Design review of a nanobody against a cyclase

The target is a cyclase, possibly a single domain of it: MFTLQIEHGIKDFGMWKSAYDADPLGREASGVRAERVFRPVGEEHYVVLDLDFATQAEAEQFLGRLKAQVWSAPSVSPALAGGPKTRIVEQLIASRQSQ

The starting design is a 125-residue nanobody (VHH): QVQLVESGGGSVQAGGSLRLSCAASGQTLSSYVNGWFRQAPGKEREGVAALFYRYGSTYYADSVKGRFTVSLDNAKNTVYLQMNSLKPEDTALYYCAAMSLASLMGGGDDADDYWGQGTQVTVSA

Numbering runs sequentially along each chain rather than following an antibody scheme. Nothing here has been tested at the bench: all structures and effects on binding come from computation.

The binder's CDR2 rests on a target helix, with Ala50, Phe52, Tyr55 and Tyr59 covering the stretch from Gly14 to Ala22. In CDR3, Met105 lies against target Ala19 and Val70, and the backbone hydrogen-bonds to target His8, Gly9 and Gly82. Target Lys11 is enclosed by the binder's Phe37, Met99, Ser103 and Trp115, and forms a salt bridge with its Asp113. Each step mutates the working design, the best so far, and is judged against it.

Step 1. In CDR3, p.Leu101Met likely favors complex formation. Leucine only grazes target Ala19, whereas methionine rests on both Ala19 and Pro24, and binder Leu104 also settles onto Ala19. The longer, unbranched chain seems to reach this nonpolar patch better. Met101 joins the working design.

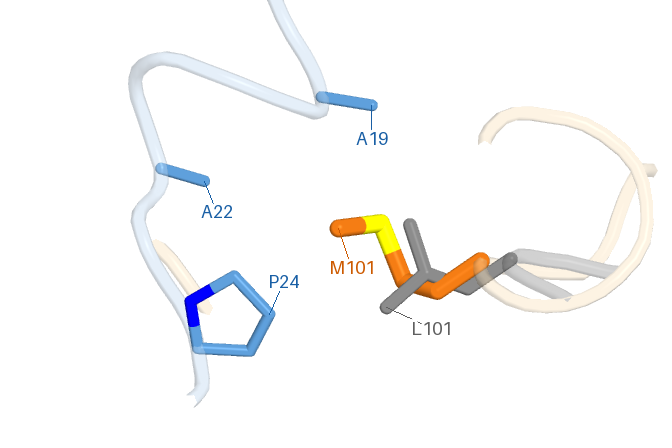
The p.Leu101Met site by target Ala19, Ala22 and Pro24, with the old side chain gray, the new one orange and target residues blue. Dashes in these pictures mark polar contacts in a single prediction; the text goes by what most predictions agree on, which may be fewer bonds.

Step 2. When p.Leu104Met is introduced into CDR3, predicted binding weakens. The side chain shifts from target Ala19 to Met15, and binder Met101 loses target Pro24. Leucine's compact shape may support the neighboring packing better, and it stays.

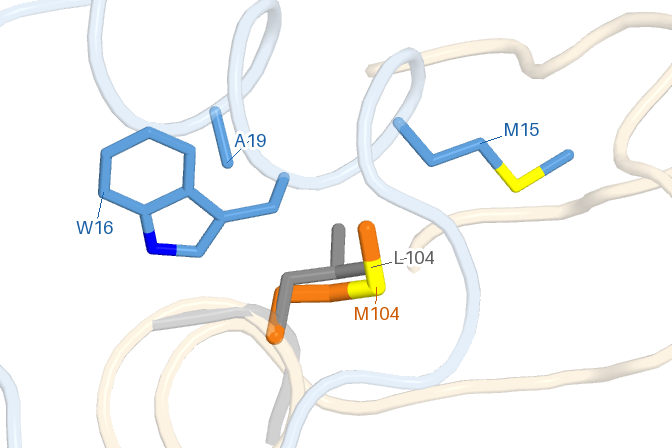
The p.Leu104Met site with target Met15, Trp16 and Ala19.

Step 3. For p.Met101Pro, the prediction is a large loss of affinity. Proline holds neither target Ala19 nor Pro24, and binder Leu104 also leaves Ala19. The short ring probably cannot span the gap and may distort CDR3. Met101 remains.

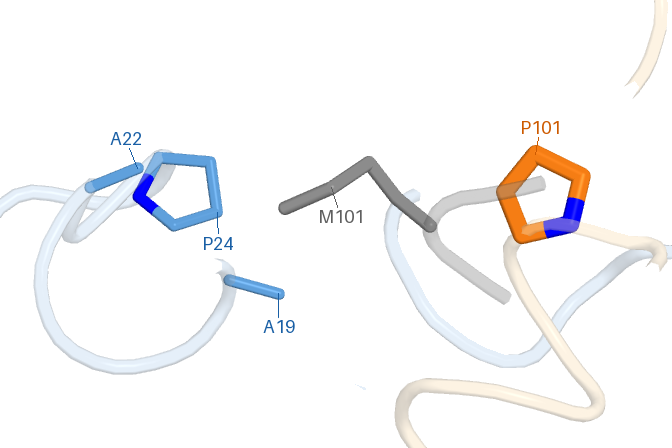
The p.Met101Pro site with target Ala19, Ala22 and Pro24.

Step 4. In CDR2, p.Tyr59Gln likely disfavors complex formation strongly. Tyrosine covers target Gly14, Met15 and Ser18, while glutamine meets Ser18 and Asp21. The pose shifts, costing the framework its Phe37 contact with target Lys11 and its Gly47 hydrogen bond to target Asp12. The ring appears to seat the binder on the helix and is retained.

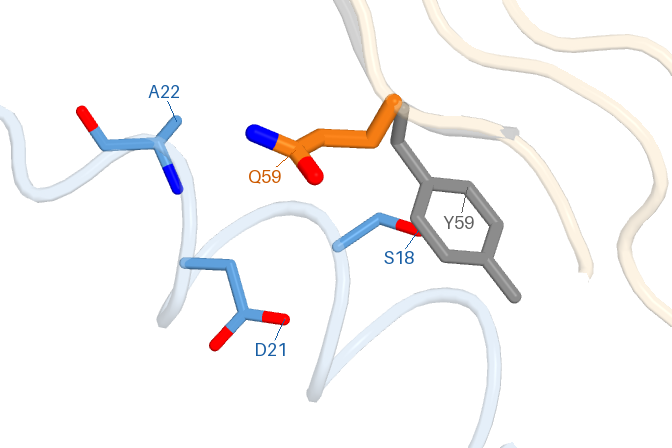
The p.Tyr59Gln site with target Ser18, Asp21 and Ala22, the old binder overlaid on the new pose.

Step 5. With p.Leu104Phe in the working design, modelled binding is weaker. Phenylalanine adds target Met15 and Trp16 to leucine's Ala19 contact, but binder Met101 loses Ala19, and both Met101 and Met105 lose target Pro24. Like methionine, the ring seems to gain its contacts at a neighbor's expense. Leu104 is kept.

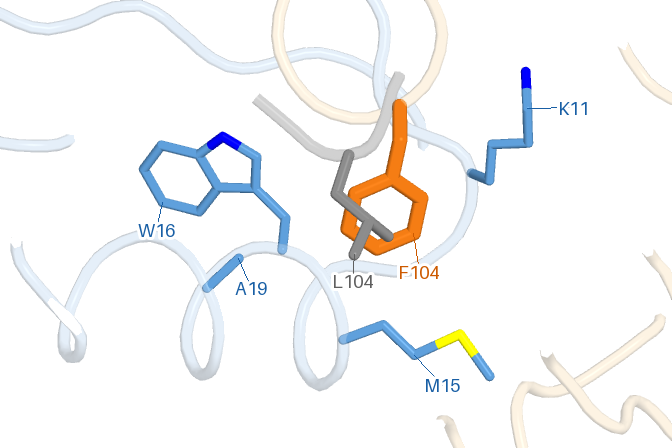
The p.Leu104Phe site with target Lys11, Met15, Trp16 and Ala19.

Step 6. The predicted outcome of p.Gly106Asp is a loss of affinity. This CDR3 glycine skims target His8, Trp71, Val76 and the Gly82 to Pro84 loop. Aspartate presses on Trp71 and Pro84, an unpromising setting for a charge, and binder Met105 loses its backbone hydrogen bond to Trp71. Glycine stays.

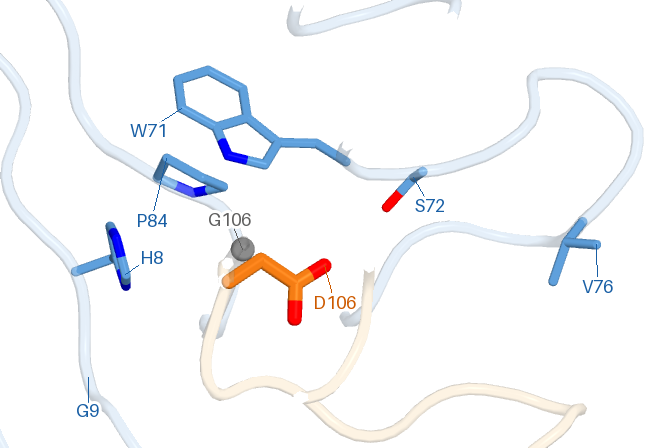
The p.Gly106Asp site with target His8, Trp71 and Pro84.

Step 7. In CDR2, p.Phe52Leu likely leaves complex formation unaffected. Phenylalanine lies across target Ser18 and Ala19, and leucine keeps only Ser18, so the ring's extra reach seems dispensable. With nothing gained, Phe52 remains.

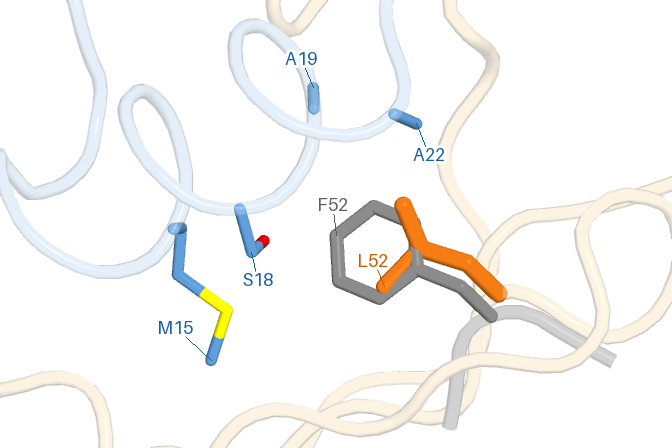
The p.Phe52Leu site with target Met15, Ser18 and Ala19.

Step 8. Introducing p.Gly106Leu weakens computed binding. Leucine makes real contact with target His8, Trp71 and Pro84, which glycine only brushes, yet the backbone bond from binder Met105 to Trp71 again disappears. This points to bulk rather than charge alone, and the mutation is dropped.

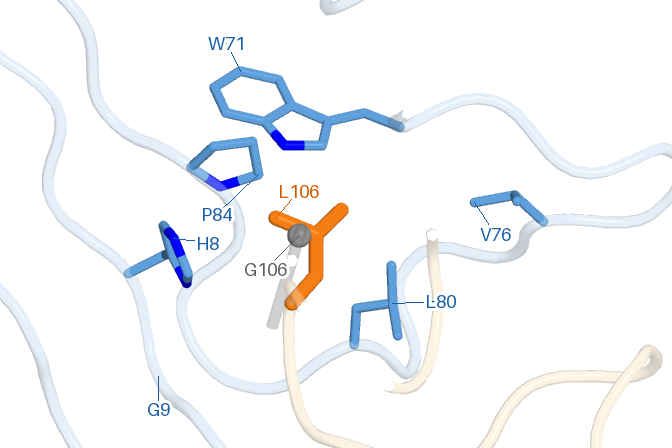
The p.Gly106Leu site with target His8, Trp71 and Pro84.

Step 9. For p.Gly106Gln, affinity is predicted to fall. Glutamine leans on target Trp71 and Pro84, and the same backbone bond breaks. Charged, nonpolar and neutral polar replacements all share this defect, suggesting that the loop needs glycine's small size or flexibility. Gly106 stays.

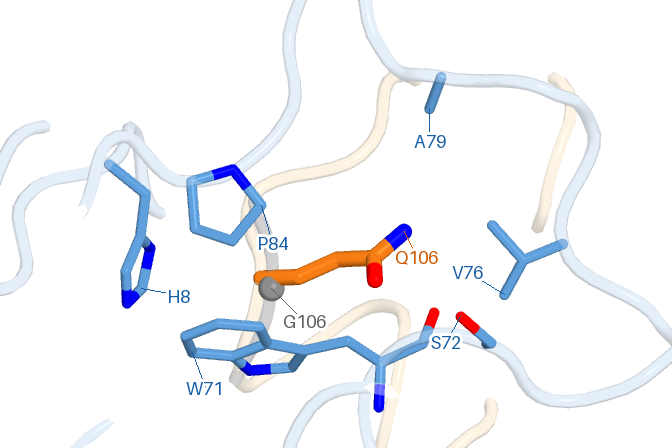
The p.Gly106Gln site with target His8, Trp71 and Pro84.

Step 10. Together, p.Tyr59Arg in CDR2 and p.Asp109Thr in CDR3 likely disfavor complex formation. Arginine gives up target Gly14 and Met15, keeps Ser18 and hydrogen-bonds to the Asp21 backbone. Position 109 swaps a faint contact with target Ser75 for one with Lys11, from which binder Phe37 and Met99 withdraw. The shift resembles step 4, but the mutations cannot be separated, and neither is kept.

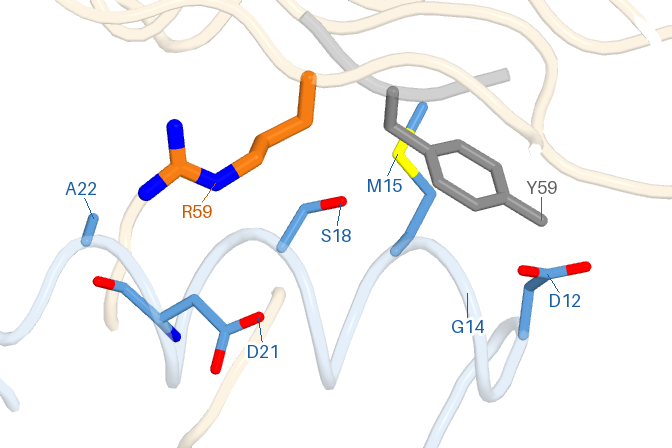
The p.Tyr59Arg site with target Gly14, Met15, Ser18 and Asp21.

Step 11. When p.Asp110Asn enters CDR3, predicted binding is essentially unchanged. Aspartate's hydrogen bond to target Ser75 gives way to a glancing contact with Lys11. Neither that bond nor the charge appears to matter much. The working design retains Asp110.

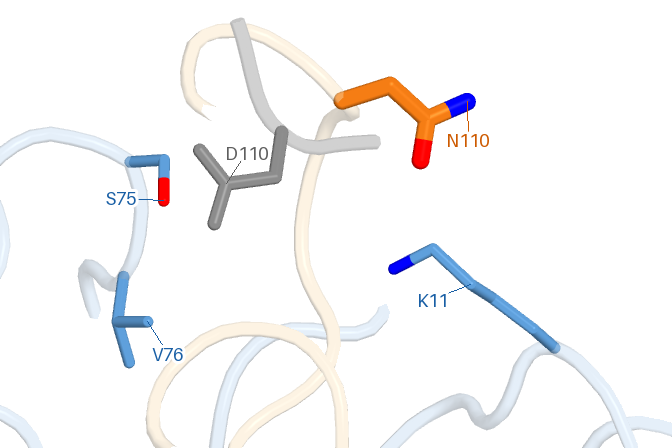
The p.Asp110Asn site with target Lys11, Ser75 and Val76.

Step 12. The prediction for p.Met105Gly is a large loss of affinity. Methionine fills a hydrophobic hollow formed by target Ala19, Tyr20, Pro24 and Val70, while its backbone bonds to His8 and Trp71. Glycine preserves only the His8 bond, and binder Met101 and Leu104 lose contacts too. This side chain evidently anchors CDR3, and Met105 is carried forward.

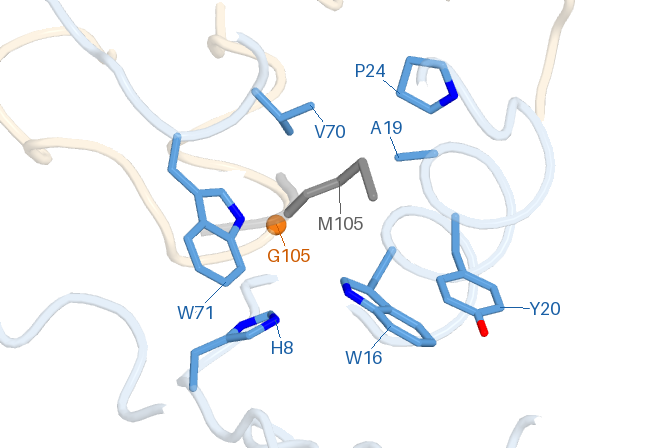
The p.Met105Gly site with target Ala19, Tyr20, Pro24, Val70 and Trp71.

Step 13. In CDR3, p.Ala102Val likely disfavors complex formation. Alanine sits lightly by target Val70, Trp71, Ala73 and Val76, and valine bears directly on the first two. The contacts do not explain the loss, though crowding is possible. Ala102 stays.

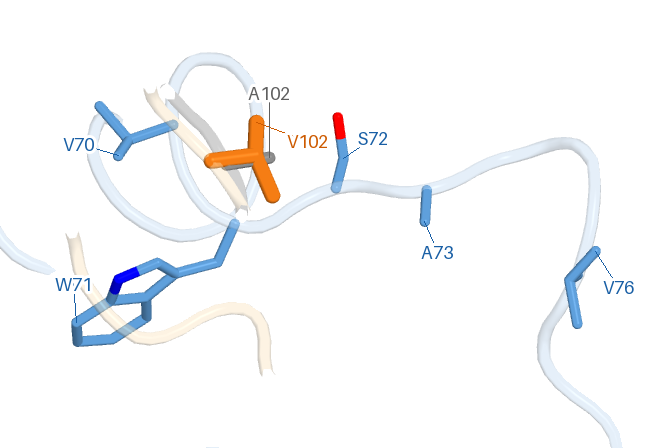
The p.Ala102Val site with target Val70, Trp71, Ala73 and Val76.

Step 14. With p.Phe52Ile, modelled binding weakens. Isoleucine keeps target Ala19 but not Ser18, and binder Met101 and Met105 lose target Pro24. Since leucine is tolerated, side-chain shape probably matters more than aromaticity. The mutation is set aside.

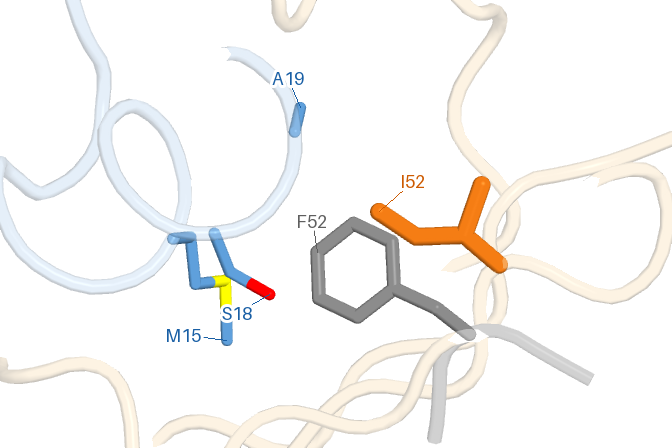
The p.Phe52Ile site with target Met15, Ser18 and Ala19.

Step 15. For p.Tyr55Arg in CDR2, no real change in affinity is predicted. Arginine rests on target Ala22 as tyrosine does, presumably through its aliphatic stem. Binder Met101 loses target Pro24 here too, so that loss alone need not be costly. Tyr55 remains.

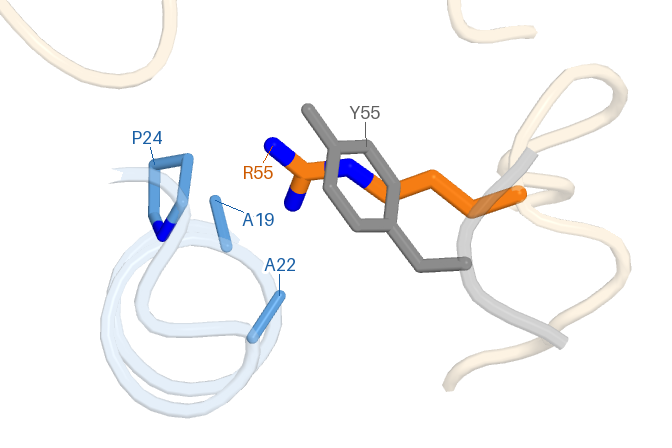
The p.Tyr55Arg site with target Ala19, Ala22 and Pro24.

Step 16. The mutation p.Phe52Met likely disfavors complex formation. Methionine keeps both target Ser18 and Ala19, and the nearby changes resemble those tolerated in step 15, so the contacts offer no clear cause. Phe52 is kept.

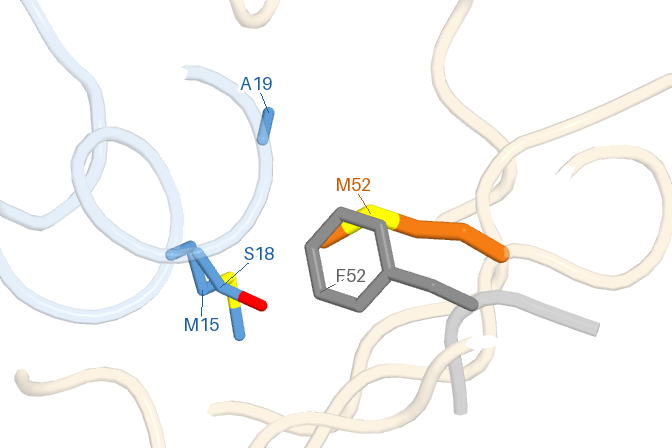
The p.Phe52Met site with target Met15, Ser18 and Ala19.

Step 17. When p.Ser57Arg in CDR2 and p.Gly108Ser in CDR3 are introduced together, predicted binding improves. Ser57 has no stable partner, whereas arginine reaches target Asp21 and Ala22, plausibly helped by the aspartate's opposite charge. Ser108 turns glycine's loose contacts into packing against target Gly9 and Ile10. In CDR1, Gln27 and Tyr32 engage target Val76, although binder Ser103 loses a hydrogen bond to target Lys11. Neither mutation can be credited alone, and both join the working design.

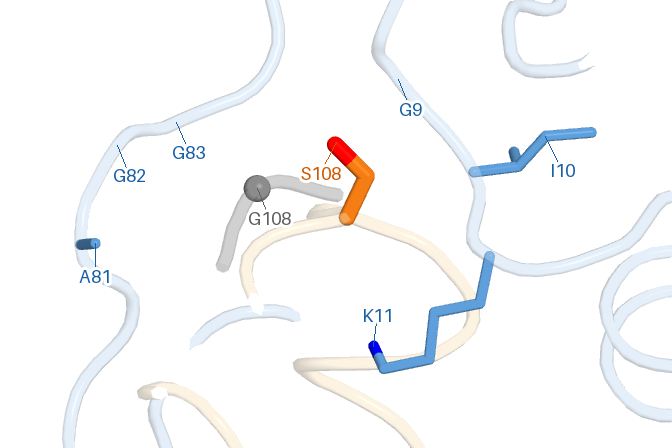
The p.Gly108Ser site with target Gly9, Ile10 and Lys11.

Step 18. The predicted outcome of p.Met105Leu is a gain of affinity. Leucine keeps methionine's packing and its backbone bonds to target His8 and Trp71, and also reaches Trp16. Binder Tyr114 gains a hydrogen bond to the target's Val76 backbone. The branched chain seems to fill the hollow more completely, and Leu105 is adopted.

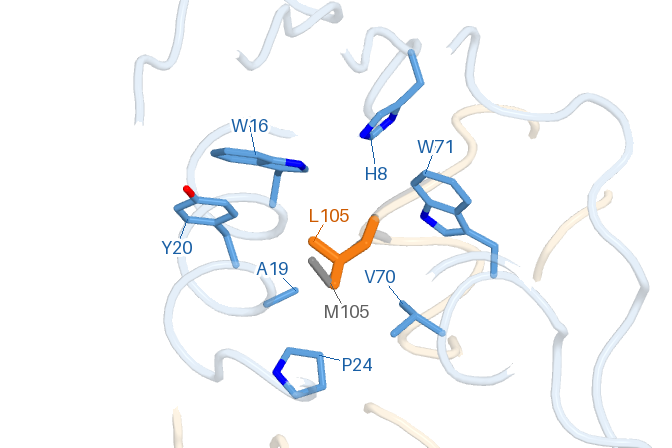
The p.Met105Leu site with target Trp16, Ala19, Tyr20, Pro24 and Val70.

Step 19. The mutation p.Tyr59Ile likely disfavors complex formation strongly. Isoleucine still touches target Gly14, Met15 and Ser18, but CDR1 loses its hold on target Val76. As every replacement here lacks the ring, a flat face against the helix may be what sets the binder's orientation. Tyr59 stays.

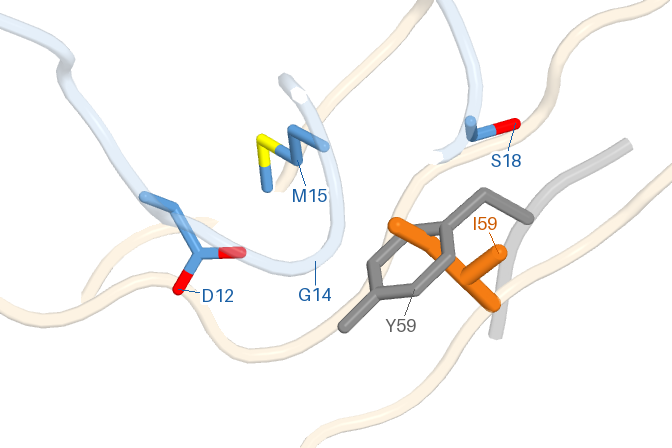
The p.Tyr59Ile site with target Gly14, Met15 and Ser18.

The best design is that of step 18, carrying p.Ser57Arg, p.Leu101Met, p.Met105Leu and p.Gly108Ser. It is predicted to bind far better than the starting design, with a confidently modelled interface: QVQLVESGGGSVQAGGSLRLSCAASGQTLSSYVNGWFRQAPGKEREGVAALFYRYGRTYYADSVKGRFTVSLDNAKNTVYLQMNSLKPEDTALYYCAAMSMASLLGGSDDADDYWGQGTQVTVSA

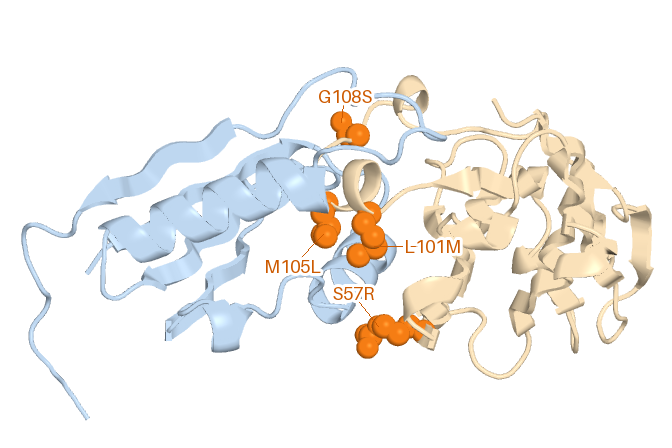
The whole final complex, target pale blue and binder pale orange, with side chains that differ from the start as orange spheres.

The predictions favor a binder that fills the hollow among target Trp16, Ala19, Tyr20, Pro24 and Val70 with a hydrophobic side chain at 105, leucine being the best tried. They favor Met101 reaching across to target Ala19 and Pro24, Leu104 beside it, and Tyr59 covering target Gly14, Met15 and Ser18. Arg57 and Ser108 are supported as a pair. Binder Phe37 and Asp113 still hold target Lys11 in the final model, though neither is varied.

Position 52 accepts phenylalanine or leucine but fares worse with isoleucine or methionine, while Arg55 and Asn110 are tolerated without benefit. The changes to avoid are removing the ring at 59, emptying 105, placing proline at 101, and enlarging Ala102, Leu104 or Gly106. On this target, new contacts often fail to raise predicted affinity, particularly when they cost the CDR3 backbone its hydrogen bond to target Trp71.